Shaping a minibinder against a tick zinc finger DNA binding protein

How does a small protein grip a surface crowded with lysine and arginine? Opposite charges attract, but water competes for them, and nonpolar groups need cover too. This is the problem posed by our target, a zinc finger DNA binding protein from Ixodidae, here bound in models by a 70-residue helical minibinder. Every structure and change in binding below is computed, not measured.

Target sequence: MKHDMKKLIERNRELELENSQLNSRLNELEQYQRLNNIEIKGLPDNCDELAAVKLIGTKLGEPLDVHDIDLCHKIRIPNSVQKNVIVRFTRRSKRNEILAKARKARLTTESLGFDGTSKPVFLNEHLTPKNKQLLGAAVARKKEVGWKFVWTAEGKILARRGESTPIMRIASMSDVERMPTGN

Starting binder: SMTDEQMKKLIEELRALMREAKKNGDDGAWEAFDSLFFNYLDSSDDDDDDDDVYFLFSQLYDEFAEELAR

Here is the predicted structure of the unmutated complex.
Amino acid sequence: MKHDMKKLIERNRELELENSQLNSRLNELEQYQRLNNIEIKGLPDNCDELAAVKLIGTKLGEPLDVHDIDLCHKIRIPNSVQKNVIVRFTRRSKRNEILAKARKARLTTESLGFDGTSKPVFLNEHLTPKNKQLLGAAVARKKEVGWKFVWTAEGKILARRGESTPIMRIASMSDVERMPTGN
Amino acid sequence: SMTDEQMKKLIEELRALMREAKKNGDDGAWEAFDSLFFNYLDSSDDDDDDDDVYFLFSQLYDEFAEELAR
Repeated sequence: MKHDMKKLIERNRELELENSQLNSRLNELEQYQRLNNIEIKGLPDNCDELAAVKLIGTKLGEPLDVHDIDLCHKIRIPNSVQKNVIVRFTRRSKRNEILAKARKARLTTESLGFDGTSKPVFLNEHLTPKNKQLLGAAVARKKEVGWKFVWTAEGKILARRGESTPIMRIASMSDVERMPTGN
Repeated sequence: SMTDEQMKKLIEELRALMREAKKNGDDGAWEAFDSLFFNYLDSSDDDDDDDDVYFLFSQLYDEFAEELAR
């Protein structure tokens, strides 16, 4: 019956909306659980990741002991043989200090004392896979429309057209599409 | 500070480095990436611009690493 089909289509739409809302809430909780983490890019694949993290702390003037680090392990970059390091700090304040100092330190594998070709070493927030995808979309949109900056802070994706313009939070693909073109 | 045109040029330079690195498959590509990052940081006088350059290069790091692995 046409009436029964219309009810099924409406129910399907309701379930898709509910599913989307639940997935958004799950992602927010997952991101919250990562606020004590730093993702480190650029370390040699064969390094001892815990020793490398402690070396970074010393280089930054923030020496780390066993009580500062809850866990530390390598993760593989999707579609690559390269591995990043995830470190979980016991205190968010210590994590925030390390993250802030790293952005000014210009860390490289050479400056940390590793052999081989020098590569930059980046310390960033540990984003969920959904937020990484959203960040990638925001970076692509920024390139398309000529916005200046996209960055992360406290698990949030932020964008700015230029120095004198307001900061916009990117929380969904809808927000990415709302980054205006050319003006 | 970086203009919108300078950012577009930077992204195109990184894409060219990715293509060249894929052909050569050598560590020279990472040195070029690091040198480009360092040069953009040195040309920035604003702390906000430094943070934006850092973030941009850290995001392009994964793309660069993926391209080299192909």

At the outset, the binder's F33, F37, Y54, F57 and Y61 gather around the target's P120 and F122, while its D42 and D62 pair with the target's R106 and K41. Each trial mutates the baseline, the best binder so far.

Trial 1 assesses D to R at position 46 with A to N at position 65; the binder is predicted to outperform the baseline. Loop position 46 has no lasting contact before or after. In helix 3, A65 only rests against the target's Q82, whereas N65 hydrogen bonds to it and makes a backbone hydrogen bond with V81. An amide plausibly suits this polar loop, but the binder also shifts, and neither mutation is isolated. Both are kept.

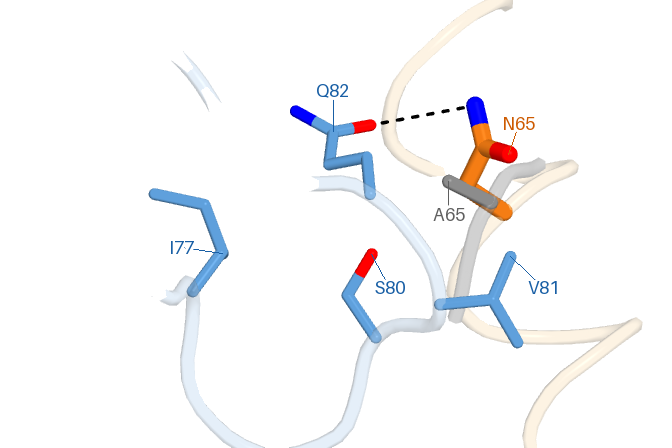
A to N at position 65 near the target's S80, V81 and Q82, with the old side chain gray, the new one orange and target residues blue. Dashes in these pictures mark polar contacts in a single prediction; a bond that most other predictions lack is treated as absent in the text.

In trial 2, F to E at position 37 with N to H at position 65 yields a far looser predicted binder. No reliable placement emerges. The pair replaces a helix 2 ring lying against the target's F122 with a charge and removes the amide bonded to Q82; either could be responsible.

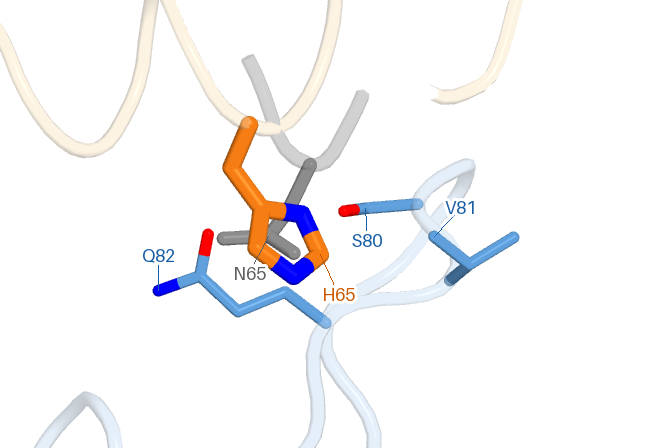
N to H at position 65 beside the target's S80, V81 and Q82.

With W to Y at position 30, in trial 3, the binder is expected to bind far less tightly. Tryptophan in helix 2 spans the target's K119 and P120, while tyrosine reaches only K119. The larger ring probably covers their nonpolar carbons better.

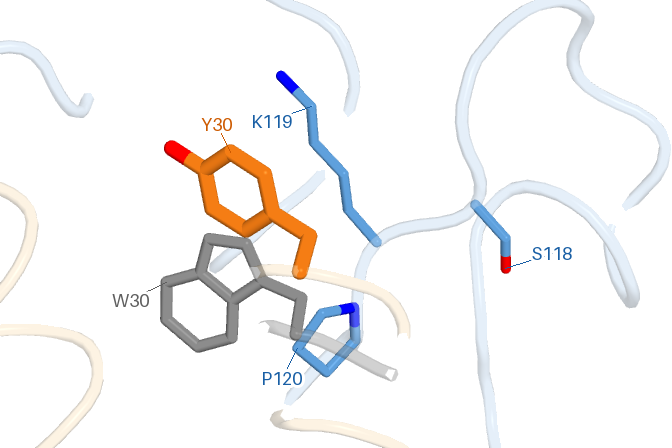
W to Y at position 30 beside the target's S118, K119 and P120.

In trial 4, the predicted affinity of the D to T variant at position 49 comes out behind. Threonine in helix 3 meets the target's W151, which aspartate only grazes, but the binder's D4 loses its salt bridge to K148 and its F55 leaves T152. The losses apparently outweigh the gain.

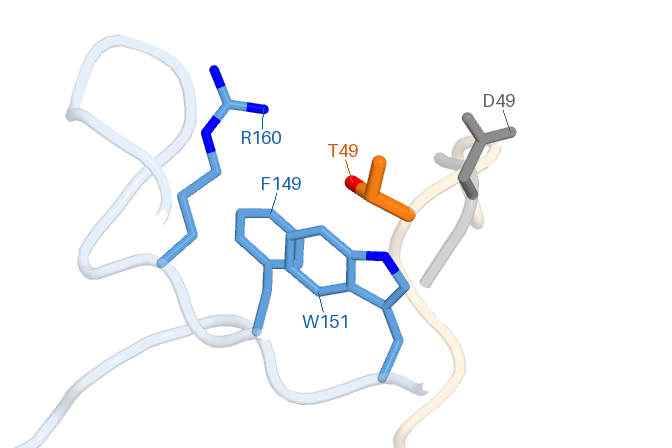
D to T at position 49 near the target's F149, W151 and R160.

Trial 5 pairs D to E at position 34 with Y to F at position 61, and the variant is predicted to bind more tightly. In helix 2, the longer glutamate settles against the target's T108 and P120 and hydrogen bonds to S118, all of which aspartate merely skims. In helix 3, F61 gives up tyrosine's hydrogen bond to the target's G42 backbone but stays against K41 and F122. The binder also shifts, so credit cannot be divided. Both mutations join the baseline.

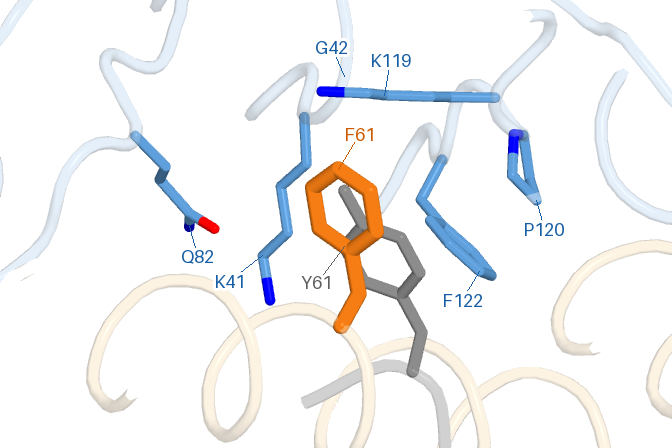
Y to F at position 61 among the target's K41, G42, Q82, P120 and F122.

Trial 6 assesses D to Y at position 50; the modelled binder performs like the baseline. Unlike aspartate, this helix 3 tyrosine engages the target, leaning on K104 and hydrogen bonding to the R103 backbone. The binder's F33 meanwhile loses F122, perhaps cancelling the benefit. The baseline stands.

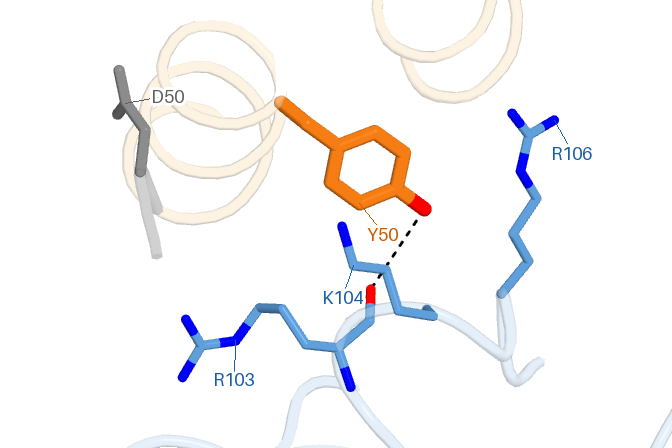
D to Y at position 50 near the target's R103, K104 and R106.

In trial 7, F to L at position 38 yields a looser predicted binder. Phenylalanine in helix 2 touches the target's R106 and T108; leucine keeps only R106. The binder shifts, bringing its R15 near the like-charged K143 of the target. A broad, flat ring seems to suit this spot better.

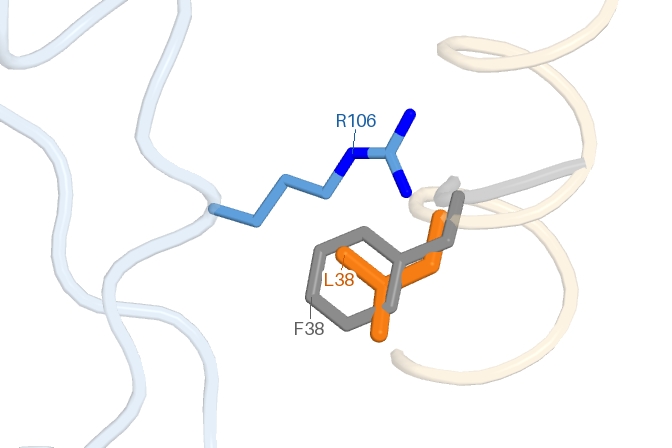
F to L at position 38 beside the target's R106.

With I to Y at position 11, in trial 8, the binder is expected to bind more tightly. Isoleucine in helix 1 has no stable contact, but tyrosine reaches the target's K143, where a ring can lie along the lysine's carbon chain. The binder also resettles, moving its F55 onto the target's R103 and W151, which may contribute. Y11 is carried forward.

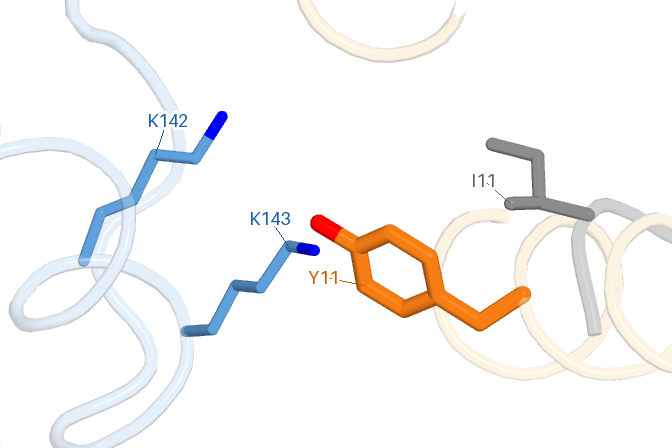
I to Y at position 11 near the target's K142 and K143.

In trial 9, the predicted affinity of the variant with D to Q at position 4 and E to L at position 34 comes out far behind. No dependable binding arrangement is found. The mutations remove the acids that bond to the target's K148 and S118, and this trial cannot separate them.

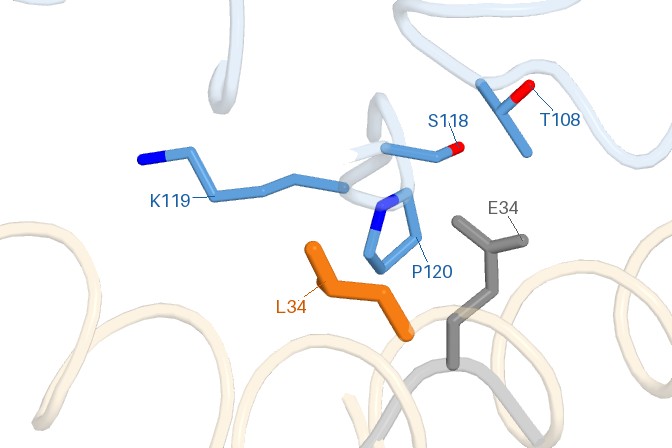
E to L at position 34, overlaid on the baseline complex near the target's T108, S118 and P120.

Trial 10 combines E to L at position 34 with L to I at position 68, and the variant is predicted to bind far less tightly. The binder shifts, and L34 only brushes the target's P120, losing glutamate's hold on T108 and S118. Position 68, in helix 3, makes no steady contact either way, so suspicion falls on L34.

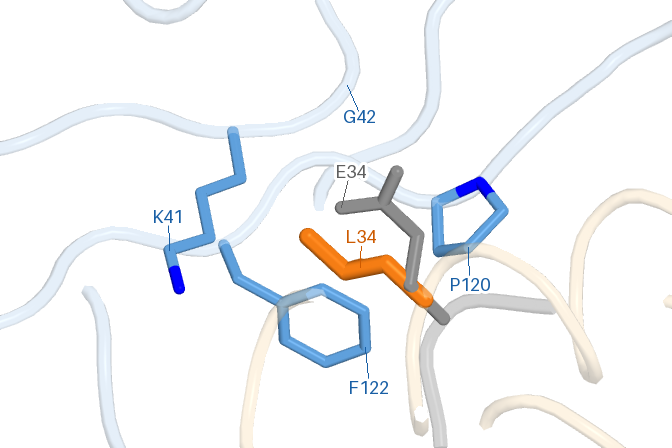
E to L at position 34, with the target's K41, G42, P120 and F122.

Trial 11 assesses E to M at position 34 with E to K at position 66; the binder is predicted to fall far short of the baseline. It finds no convincing position on the target. Methionine cannot match glutamate's bond to the target's S118, and lysine adds positive charge to helix 3, where E66 grazes N79. Either change might hurt.

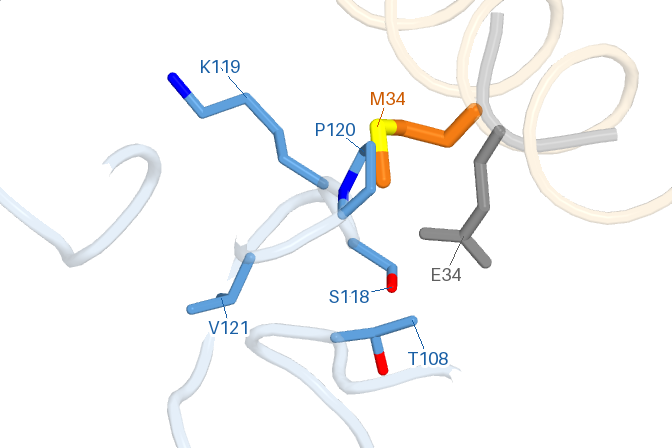
E to M at position 34, overlaid on the baseline complex near the target's T108, S118 and P120.

In trial 12, F to I at position 33 yields a far looser predicted binder. Isoleucine loses the ring's contact with the target's P120, and elsewhere in helix 2 the binder's D27 loses its hydrogen bond to T117. Aromatic faces stack well on proline, so F33 probably steadies this helix.

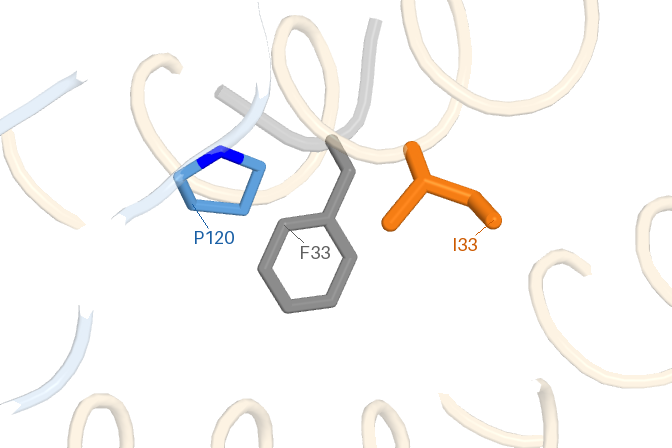
F to I at position 33 beside the target's P120.

With Y to R at position 54 and F to M at position 55, in trial 13, the binder is expected to bind far less tightly. In helix 3, Y54 touches the target's A102, R103 and F122 and hydrogen bonds to the L123 backbone. Arginine finds other backbone partners but abandons F122 and brings its charge near R106. Methionine loses F55's contacts with the target's R103 and W151. Lost ring packing and repulsion may both contribute.

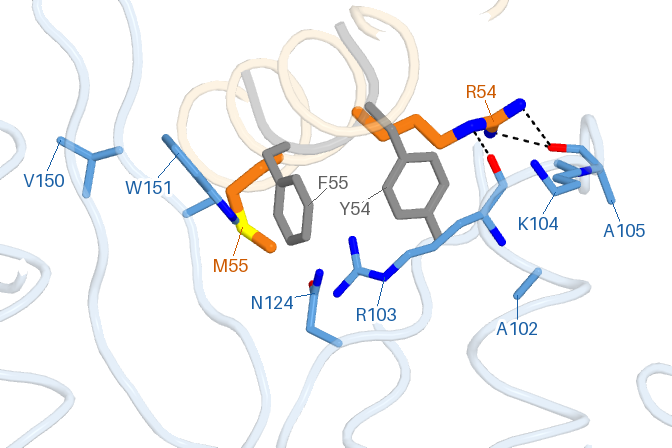
Y to R at position 54 and F to M at position 55 near the target's R103, N124, V150 and W151.

In trial 14, the predicted affinity of the variant with F to I at position 57 and E to Y at position 66 comes out far behind. The model cannot place it reliably. Removing the helix 3 ring that meets the target's F122 is a likely cause, though not an isolated one.

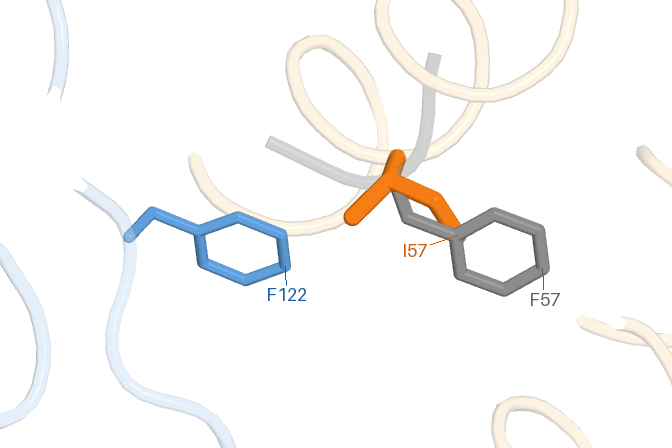
F to I at position 57, overlaid on the baseline complex beside the target's F122.

Taken alone, in trial 15, D to Q at position 4 may well bind the target as tightly as the baseline. In helix 1, a salt bridge to the target's K148 gives way to a hydrogen bond with the G146 backbone. That bridge looks replaceable, further implicating L34 in trial 9. The baseline keeps D4.

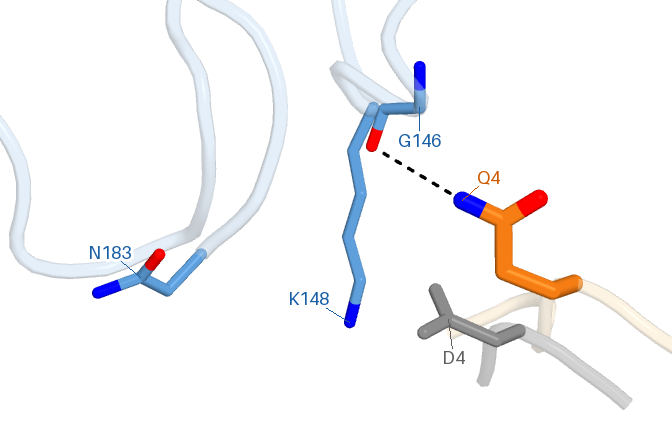
D to Q at position 4 near the target's G146 and K148.

Trial 16 assesses F to Y at position 37 with F to H at position 61; the binder is predicted to underperform the baseline by a wide margin. Y37 retains the target's P120 and F122, while H61 keeps K41 and F122 but loses G42. Such modest contact changes hardly explain the drop, though both rings become more polar and may be costlier to bury.

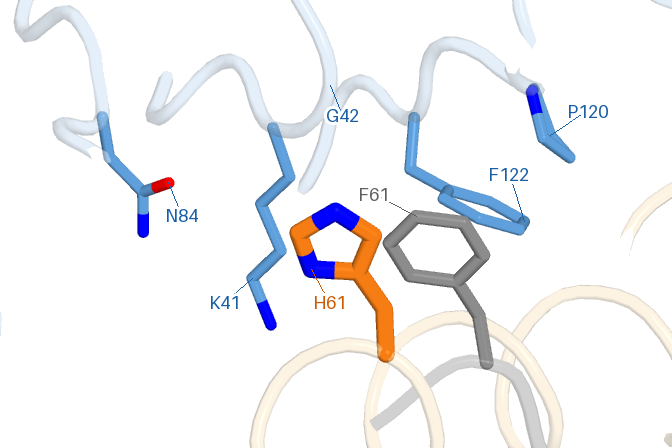
F to H at position 61 among the target's K41, G42, P120 and F122.

In trial 17, E to V at position 34 with E to R at position 63 yields a predicted binder equivalent to the baseline. Valine rests on the target's K119 and P120 without bonding to S118, and arginine in helix 3 forfeits E63's salt bridge to K143. Neither bond appears essential, so the trouble with leucine, and possibly methionine, may be shape more than polarity. The baseline is unchanged.

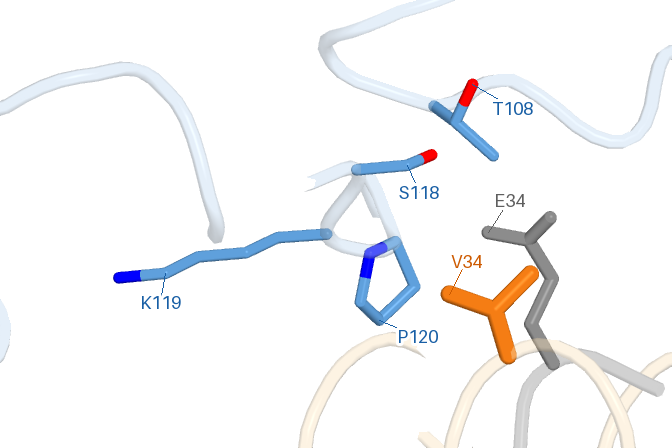
E to V at position 34 near the target's T108, S118, K119 and P120.

The best design is therefore that of trial 8, with Y11, E34, R46, F61 and N65. It is predicted to bind far better than the start, through a confidently modelled interface.

Final binder: SMTDEQMKKLYEELRALMREAKKNGDDGAWEAFESLFFNYLDSSDRDDDDDDVYFLFSQLFDEFNEELAR

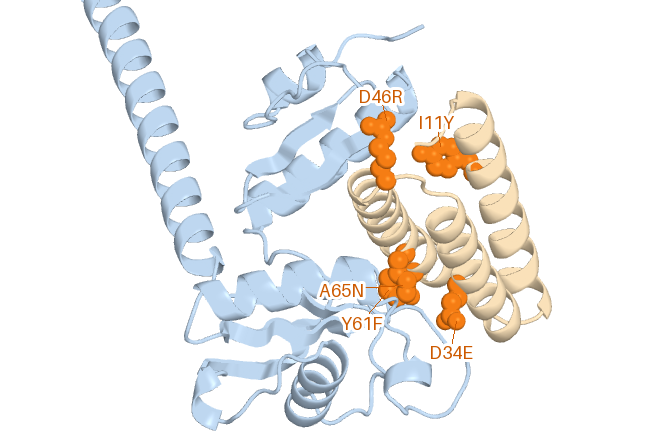
The final complex, target pale blue and binder pale orange, with side chains that differ from the start as orange spheres.

The predictions favor an aromatic face over the target's K119, P120 and F122. Single mutations support the binder's W30 and F33 there, F38 against the target's R106 and T108, and Y11 against K143. Paired mutations suggest keeping F37, Y54, F55, F57 and F61, along with N65 beside the target's Q82. Position 34 favors glutamate and tolerates valine in the pairing tried. The binder's D42, D51 and D62 complement nearby target charges, though their importance is untested and the salt bridges from positions 4 and 63 seem dispensable. The predictions argue against shrinking the central rings or making them more polar, against leucine and perhaps methionine at position 34, and against adding peripheral contacts at the expense of existing ones.